# A nanobody against the Argonaute 8 PAZ domain

The surface this nanobody covers on the PAZ domain of Arabidopsis thaliana Argonaute 8 spans strands, loops and a helical patch, with aromatic rings set among charged side chains. Every structure here is predicted, and each effect comes from comparing computed interfaces rather than from measurement.

Target sequence: PVVDFLIANQGVNDPFSINWKKAKNTLKNLRVKVLPSNQEYKITGLSGLHCKDQTFTWKKRNQNREFEEVEITVSDYFTRIREIELRYSGGLPCINVGKPNRPTYFPIELCELVS

Starting nanobody: QVQLQESGGGLVQAGGSLRLSCTTSGFTDHFYESSWFRQAPGEEREFVGAIDDIYGGTDYADSVKGRFTISRDNAKNTFYLQMNSLKTEDTAVYYCAKINLDSPIRSPKVPYYWGQGTQVTVSS

Modelled complex:
């Protein structure tokens, strides 16, 4: 998991002691496998807010099977819509694998580094 | 150039199961929705189900919910439609599709990439 890598790399004891400015530089351009899709992406950055506060635009199909854009927090999307428990990521930054002007965020605990 | 090809169609008895595959090539990123549609003779093509390649969320038409499941195998560039408890009304040509989710919705109209179609016939 990405958080275990950062803990070891920075010599800290827990995720909430991580220096996120330093972590952003360490993680940039590394590749991650994200759960549950198991897709691989390149890390492009971190969110400015924690996952419980960071919103993104979800492209959801409506009743007419057409896409609509819905604003939702990263934490709410994964816990409420995908019904995936987040143990600690709500209080941490999200991993960005998208473009700077069109970010794609994941909770850090769903990300695993790929060698 | 992107390509999609369905396989796994055929004749199956009502109550039976069938798994369709959609093998893709030429897609260089993972910001798509992967989906299945079907078309019976004389009818419009209808949505069957989809999986969000990015976040993994699924959506299904009410008529197939609970009976059909979409899954993916990223190593094989393939996604699947597992069809259980098949009914005669599931008889149709099934198409796999992808649509880019990284583009702005409806401006301009974002095209689907379509497969060629595979026939599924459910006999009584």
């Amino acid at each position: 998991p990405v958080v275990d890598f950062l803990i070891a790399n920075q010599g800290v004891n827990d995720p909430f002691s991580i220096n996120w400015k330093k972590a952003k530089n360490t993680l940039k351009n590394l590749r991650v496998k994200v759960l549950p899709s198991n897709q691989e992406y390149k890390i492009t950055g971190l969110s400015g807010l924690h996952c419980k506060d960071q919103t993104f635009t979800w492209k959801k199909r409506n009743q007419n099977r057409e896409f609509e854009e819905v604003e939702i927090t990263v934490s709410d999307y994964f816990t409420r819509i995908r019904e995936i428990e987040l143990r600690y990521s709500g209080g941490l930054p999200c991993i960005n694998v998208g473009k700077p002007n069109r970010p794609t965020y994941f909770p850090i605990e769903l990300c695993e580094l790929v060698s | 150039q992107v390509q999609l090809q369905e396989s796994g169609g055929g004749l199956v008895q009502a109550g039976g199961s069938l798994r369709l595959s959609c093998t893709t090539s030429g897609f260089t990123d993972h910001f798509y929705e992967s989906s299945w549609f079907r078309q019976a003779p004389g009818e419009e093509r209808e949505f069957v189900g989809a999986i969000d390649d990015i976040y993994g969320g699924t959506d299904y038409a009410d008529s197939v919910k609970g009976r059909f499941t979409i899954s993916r195998d990223n190593a094989k560039n393939t996604f699947y439609l597992q069809m259980n408890s098949l009914k005669t009304e599931d008889t149709a040509v099934y198409y796999c599709a992808k649509i880019n989710l990284d583009s702005p919705i409806r401006s301009p109209k974002v095209p689907y990439y379509w497969g060629q179609g595979t026939q599924v016939t459910v006999s009584s």

Numbering is sequential along each chain and follows no antibody scheme.

## The CDR loops against the target's strands and aromatic patch

The first step makes S103T and R106F in CDR3, and the variant shows poorer predicted binding than the start. Binder S103 had a backbone hydrogen bond to target K59, while R106 had no steady partner. The variant cannot be placed reliably, so the cause stays open.

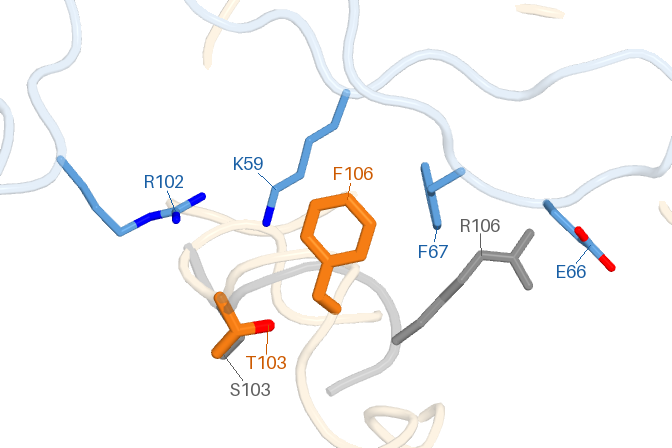
S103T and R106F near target K59, E66, F67 and R102, with old side chains gray, new ones orange and target residues blue. Each close-up shows one of several predicted models, with close polar atoms joined by dashes; the discussion ignores those that don't recur across predictions.

Once H30I in CDR1 and L101E in CDR3 are introduced, the nanobody is predicted to become a far weaker binder. Its H30 lay against target Q39 and Y41, hydrogen bonding to both, and its L101 touched target F67 and made a backbone bond to K59. The new pose is uncertain, but lost polar contacts or a charge beside the ring could be costly.

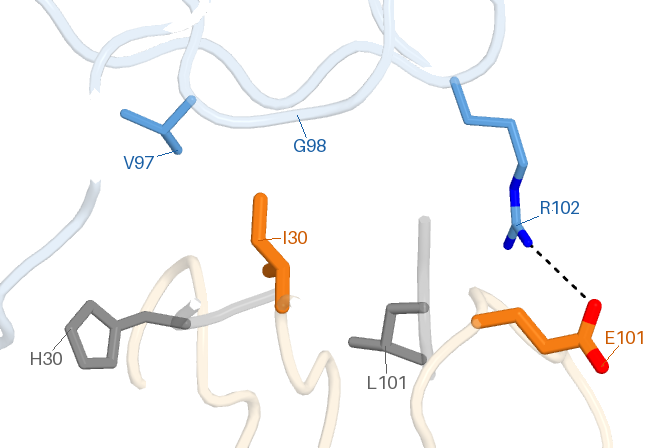
H30I and L101E with target V97, G98 and R102, the old binder laid onto the new pose.

With Y55L in CDR2 and P104Y in CDR3, affinity is expected to be lower. Binder Y55 nestled among target F56, Y77, F78, T104 and F106, whereas P104 only grazed target K59. Leucine may fill that aromatic patch poorly, though the edits are not separated and no dependable pose emerges.

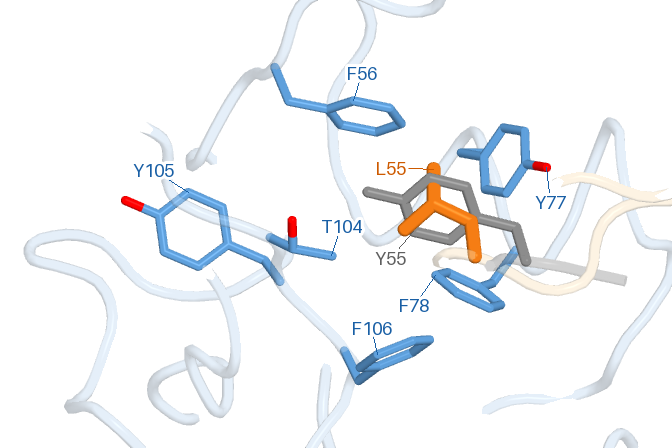
Y55L among target F56, Y77, F78, T104, Y105 and F106.

With H30T and the CDR2 edit G56Y applied, modelled binding is reduced. Threonine removes the ring that met target Q39 and Y41, and tyrosine may crowd the spot where binder G56 made a backbone bond to target R82. Both are guesses, since the new arrangement is unclear.

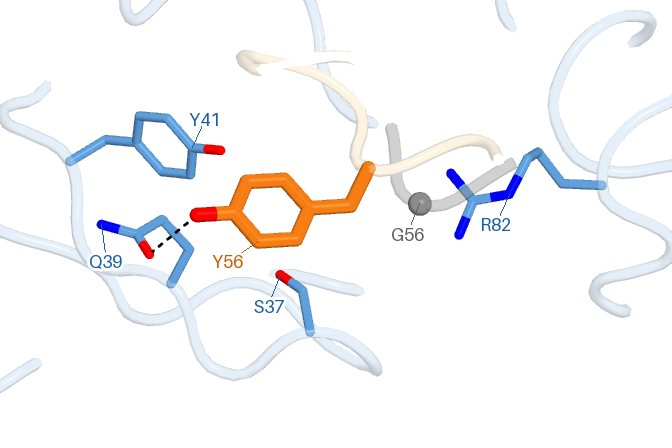
G56Y near target S37, Q39, Y41 and R82.

## CDR3 and the strand carrying target F67

The predicted consequence of V110L alone is weakened binding. Binder V110 had no lasting contact and the variant has no trustworthy pose, so contacts do not explain this. The start remains the current lead.

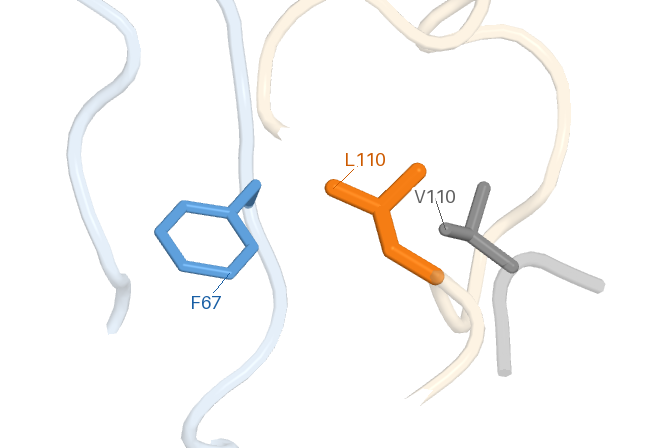
V110L near target F67, the old binder laid onto the new pose.

The variant with P108G and V110L, set against the current lead, is a stronger binder in the prediction. Neither position had a steady contact before. Now binder G108 bonds backbone to backbone with target F67, and L110 rests against that residue. Binder L101 leaves F67, and Y112 loses its hydrogen bond to target R61.

Since V110L alone did worse, glycine makes the difference here, perhaps by supplying the flexibility and backbone NH that proline lacks. Whether it needs the leucine is untested. Both edits are carried forward.

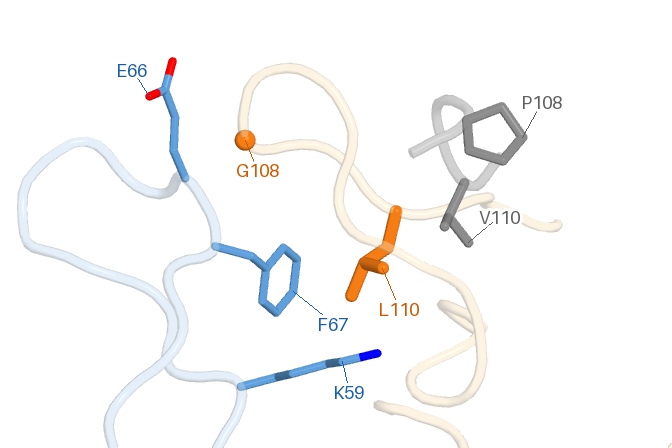
P108G and V110L with target K59, E66 and F67, the old binder laid onto the new pose.

Pairing Y32F in CDR1 with I105P in CDR3 gives far poorer computed binding. Binder Y32 had no regular partner, but I105 lay across target K59, F67, E68 and E69. Proline could shrink that contact and distort the loop, although no reliable pose confirms it.

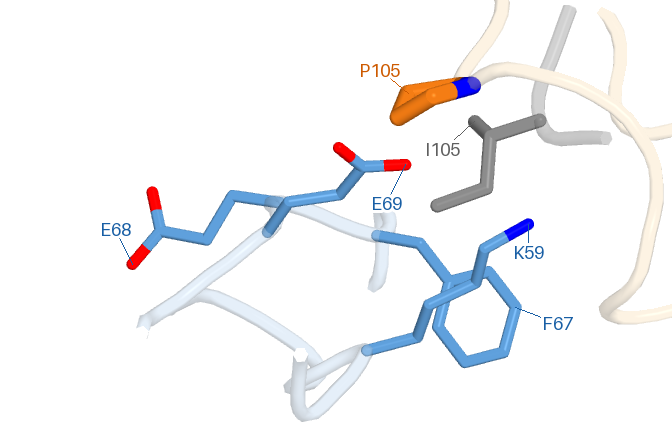
I105P beside target K59, F67, E68 and E69.

## CDR1 and the loop carrying target R102

Once F31H and G108Y are introduced, the nanobody becomes a weaker binder in the model. Binder position 31 trades packing against target Y41 and T104 for a hydrogen bond to R102, and neighbouring H30 lets go of target Q39 and stops leaning on Y41. Binder Y108 lacks glycine's backbone bond to target F67, a plausible source of the loss.

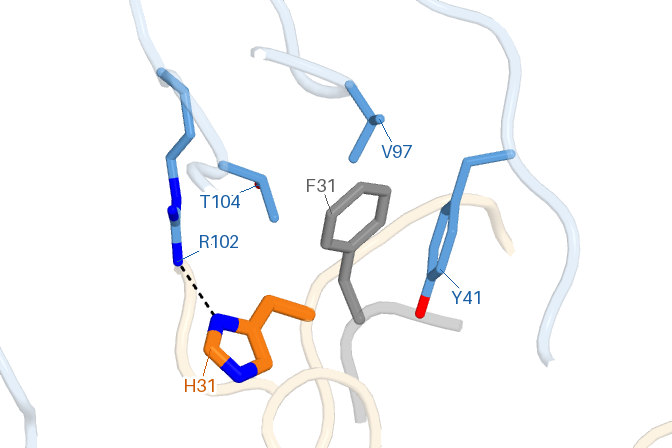
F31H near target Y41, V97, R102 and T104.

With H30T and E33Q in the sequence, predicted affinity is far lower. Binder E33 formed a salt bridge with target R61 and touched F67, and neutral glutamine cannot keep that charge pair. The pose is unresolved, however, and H30T, which replaces the partner of target Q39 and Y41, may share the blame.

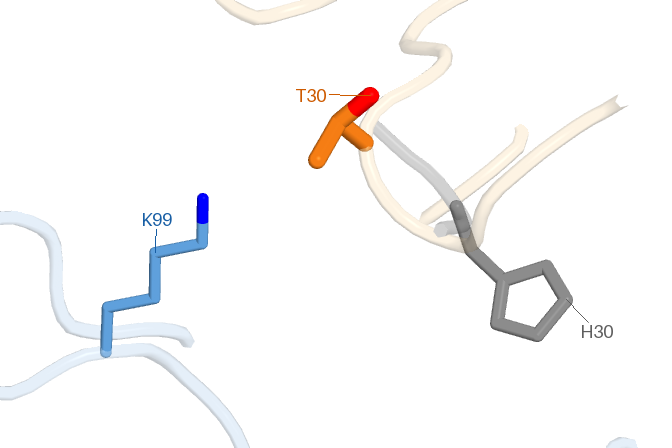
H30T with target K99, the old binder laid onto the new pose.

With F31H and the CDR3 edit S107R applied, binding is predicted to be enhanced. Binder H31 gives up phenylalanine's contacts with target Y41 and T104, and R107, like the serine, only brushes target E66. Elsewhere, binder H30 swaps its side-chain contacts with target Q39 and Y41 for a hydrogen bond to R102, framework N74 settles against target Q39, and binder Y112 regains target R61.

Arginine may suit the acidic stretch around target E66, but neither edit is isolated. Both enter the current lead.

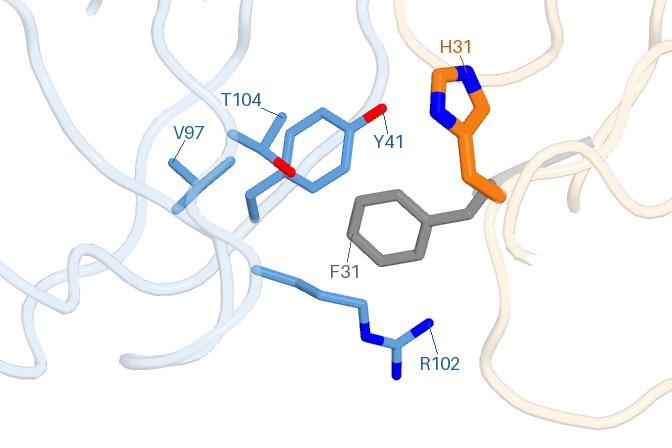
F31H with target Y41, V97, R102 and T104.

The expected consequence of H30D is preserved binding. Binder position 30 turns its hydrogen bond with target R102 into a salt bridge, while I105 slips off target E69. The charge pair may barely repay the cost of shedding water, and the edit is not kept.

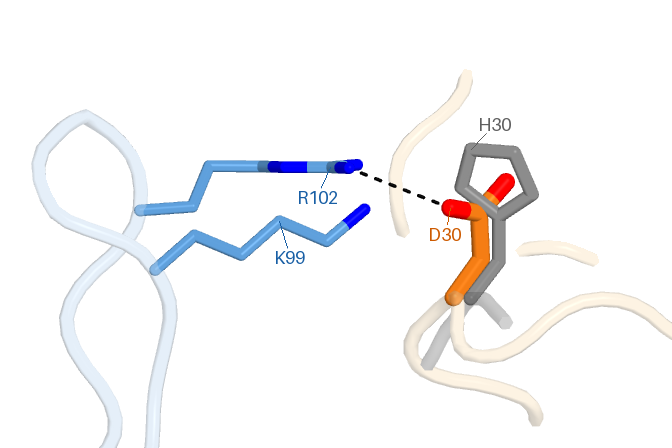
H30D near target K99 and R102.

## Side chains around target K59, F67 and R102

The I105L variant is modelled as about equivalent to the current lead, which stays. Leucine keeps target K59, F67 and E69 but not E68, so a similar hydrophobe seems to serve. Among other shifts, binder D29 gains a backbone bond to target K99, and binder D59 loses its salt bridge to target R65.

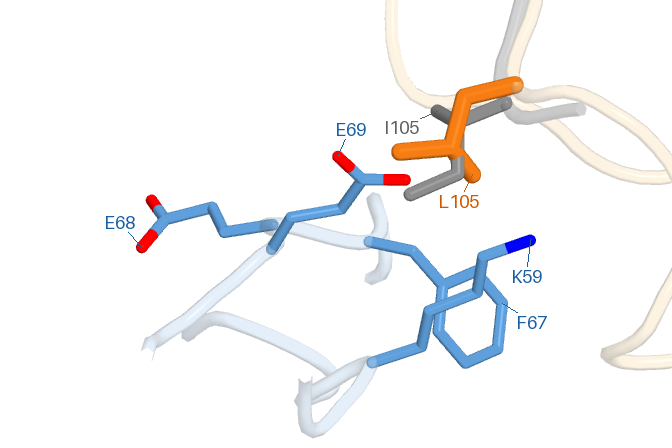
I105L against target K59, F67, E68 and E69.

The H30G variant shows essentially unchanged predicted binding and is set aside. Glycine drops the hydrogen bond to target R102, suggesting that this binder side chain contributes little in the current lead.

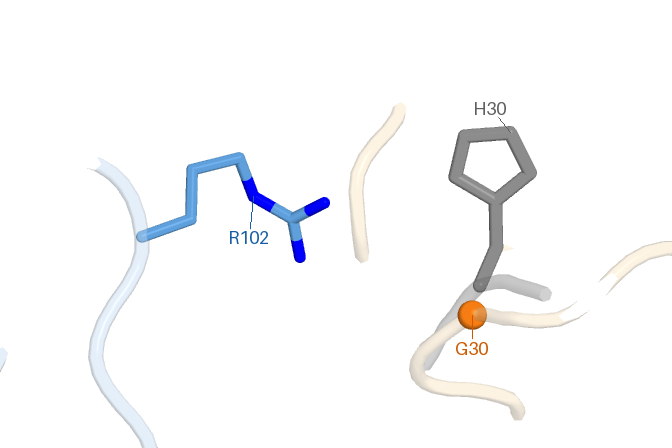
H30G near target R102.

Once H30D and L110I are introduced, the nanobody is predicted to bind neither more tightly nor more weakly. Binder D30 again pairs with target R102, and I110 covers target F67 as leucine did, so either isomer appears to fit. Neither edit is retained.

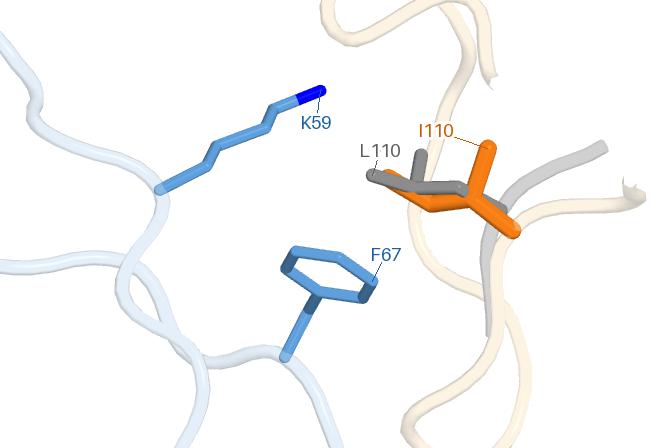
L110I beside target K59 and F67.

With D53Y in CDR2 and L101D in CDR3, computed affinity is far lower. Binder D53 only skimmed target Y41, and L101 held a backbone bond to target K59. No pose is convincing. Both variants with an acid at 101 fare badly, hinting that the charge is unwelcome, but each carries another edit.

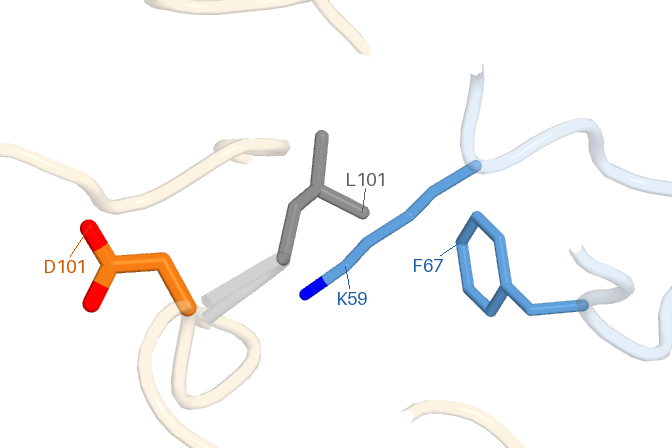
L101D near target K59 and F67.

With I99V applied in CDR3, modelled binding is slightly enhanced. The shorter side chain almost withdraws from target F67, while binder E33 and Y112 close against it. Trimming one carbon may give these neighbours room, and the edit is kept.

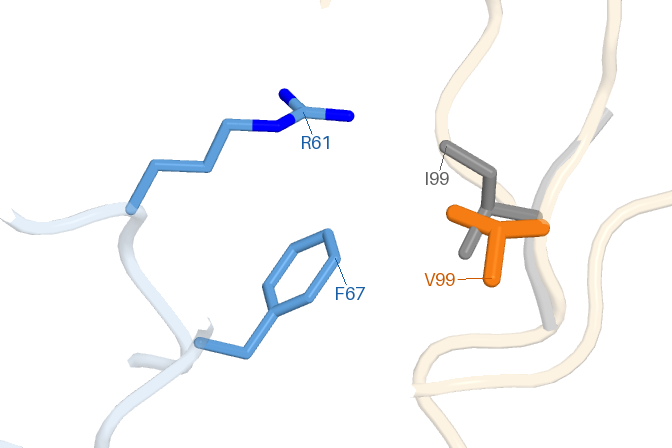
I99V with target R61 and F67.

## The interface as a whole

The best design carries F31H, I99V, S107R, P108G and V110L. It is predicted to bind far better than the start, with moderate confidence in the interface.

Final nanobody: QVQLQESGGGLVQAGGSLRLSCTTSGFTDHHYESSWFRQAPGEEREFVGAIDDIYGGTDYADSVKGRFTISRDNAKNTFYLQMNSLKTEDTAVYYCAKVNLDSPIRRGKLPYYWGQGTQVTVSS

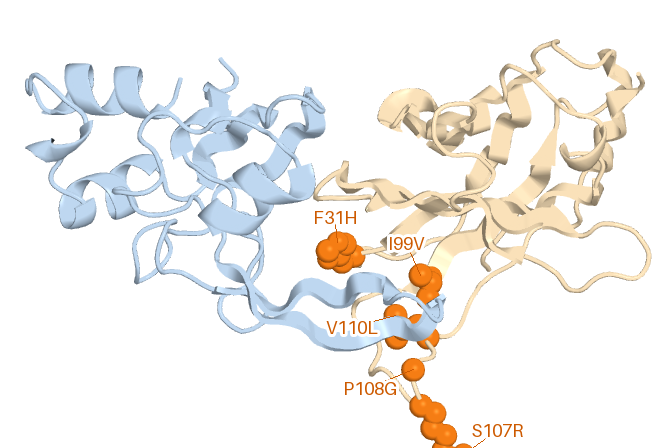
The final complex, target pale blue and binder pale orange, with side chains that differ from the start as orange spheres.

The predictions favor a binder that surrounds target F67: glycine at 108 for backbone pairing, accompanied by leucine or isoleucine at 110, either of those at 105, tyrosine at 112 and, marginally, valine at 99. They also favor keeping binder Y55 in the aromatic patch and E33 opposite target R61, although that evidence comes from paired edits. The best design further holds target K59 through backbone bonds from binder L101 and S103, and target R102 through a salt bridge from binder D102, which was never varied.

Binder position 30 accepts aspartate or glycine once H31 and R107 are present, but gains nothing from them. The changes to avoid, each seen only alongside another edit, are proline at 105, an acid at 101, tyrosine at 108, and loss of the charge at 33 or the ring at 55.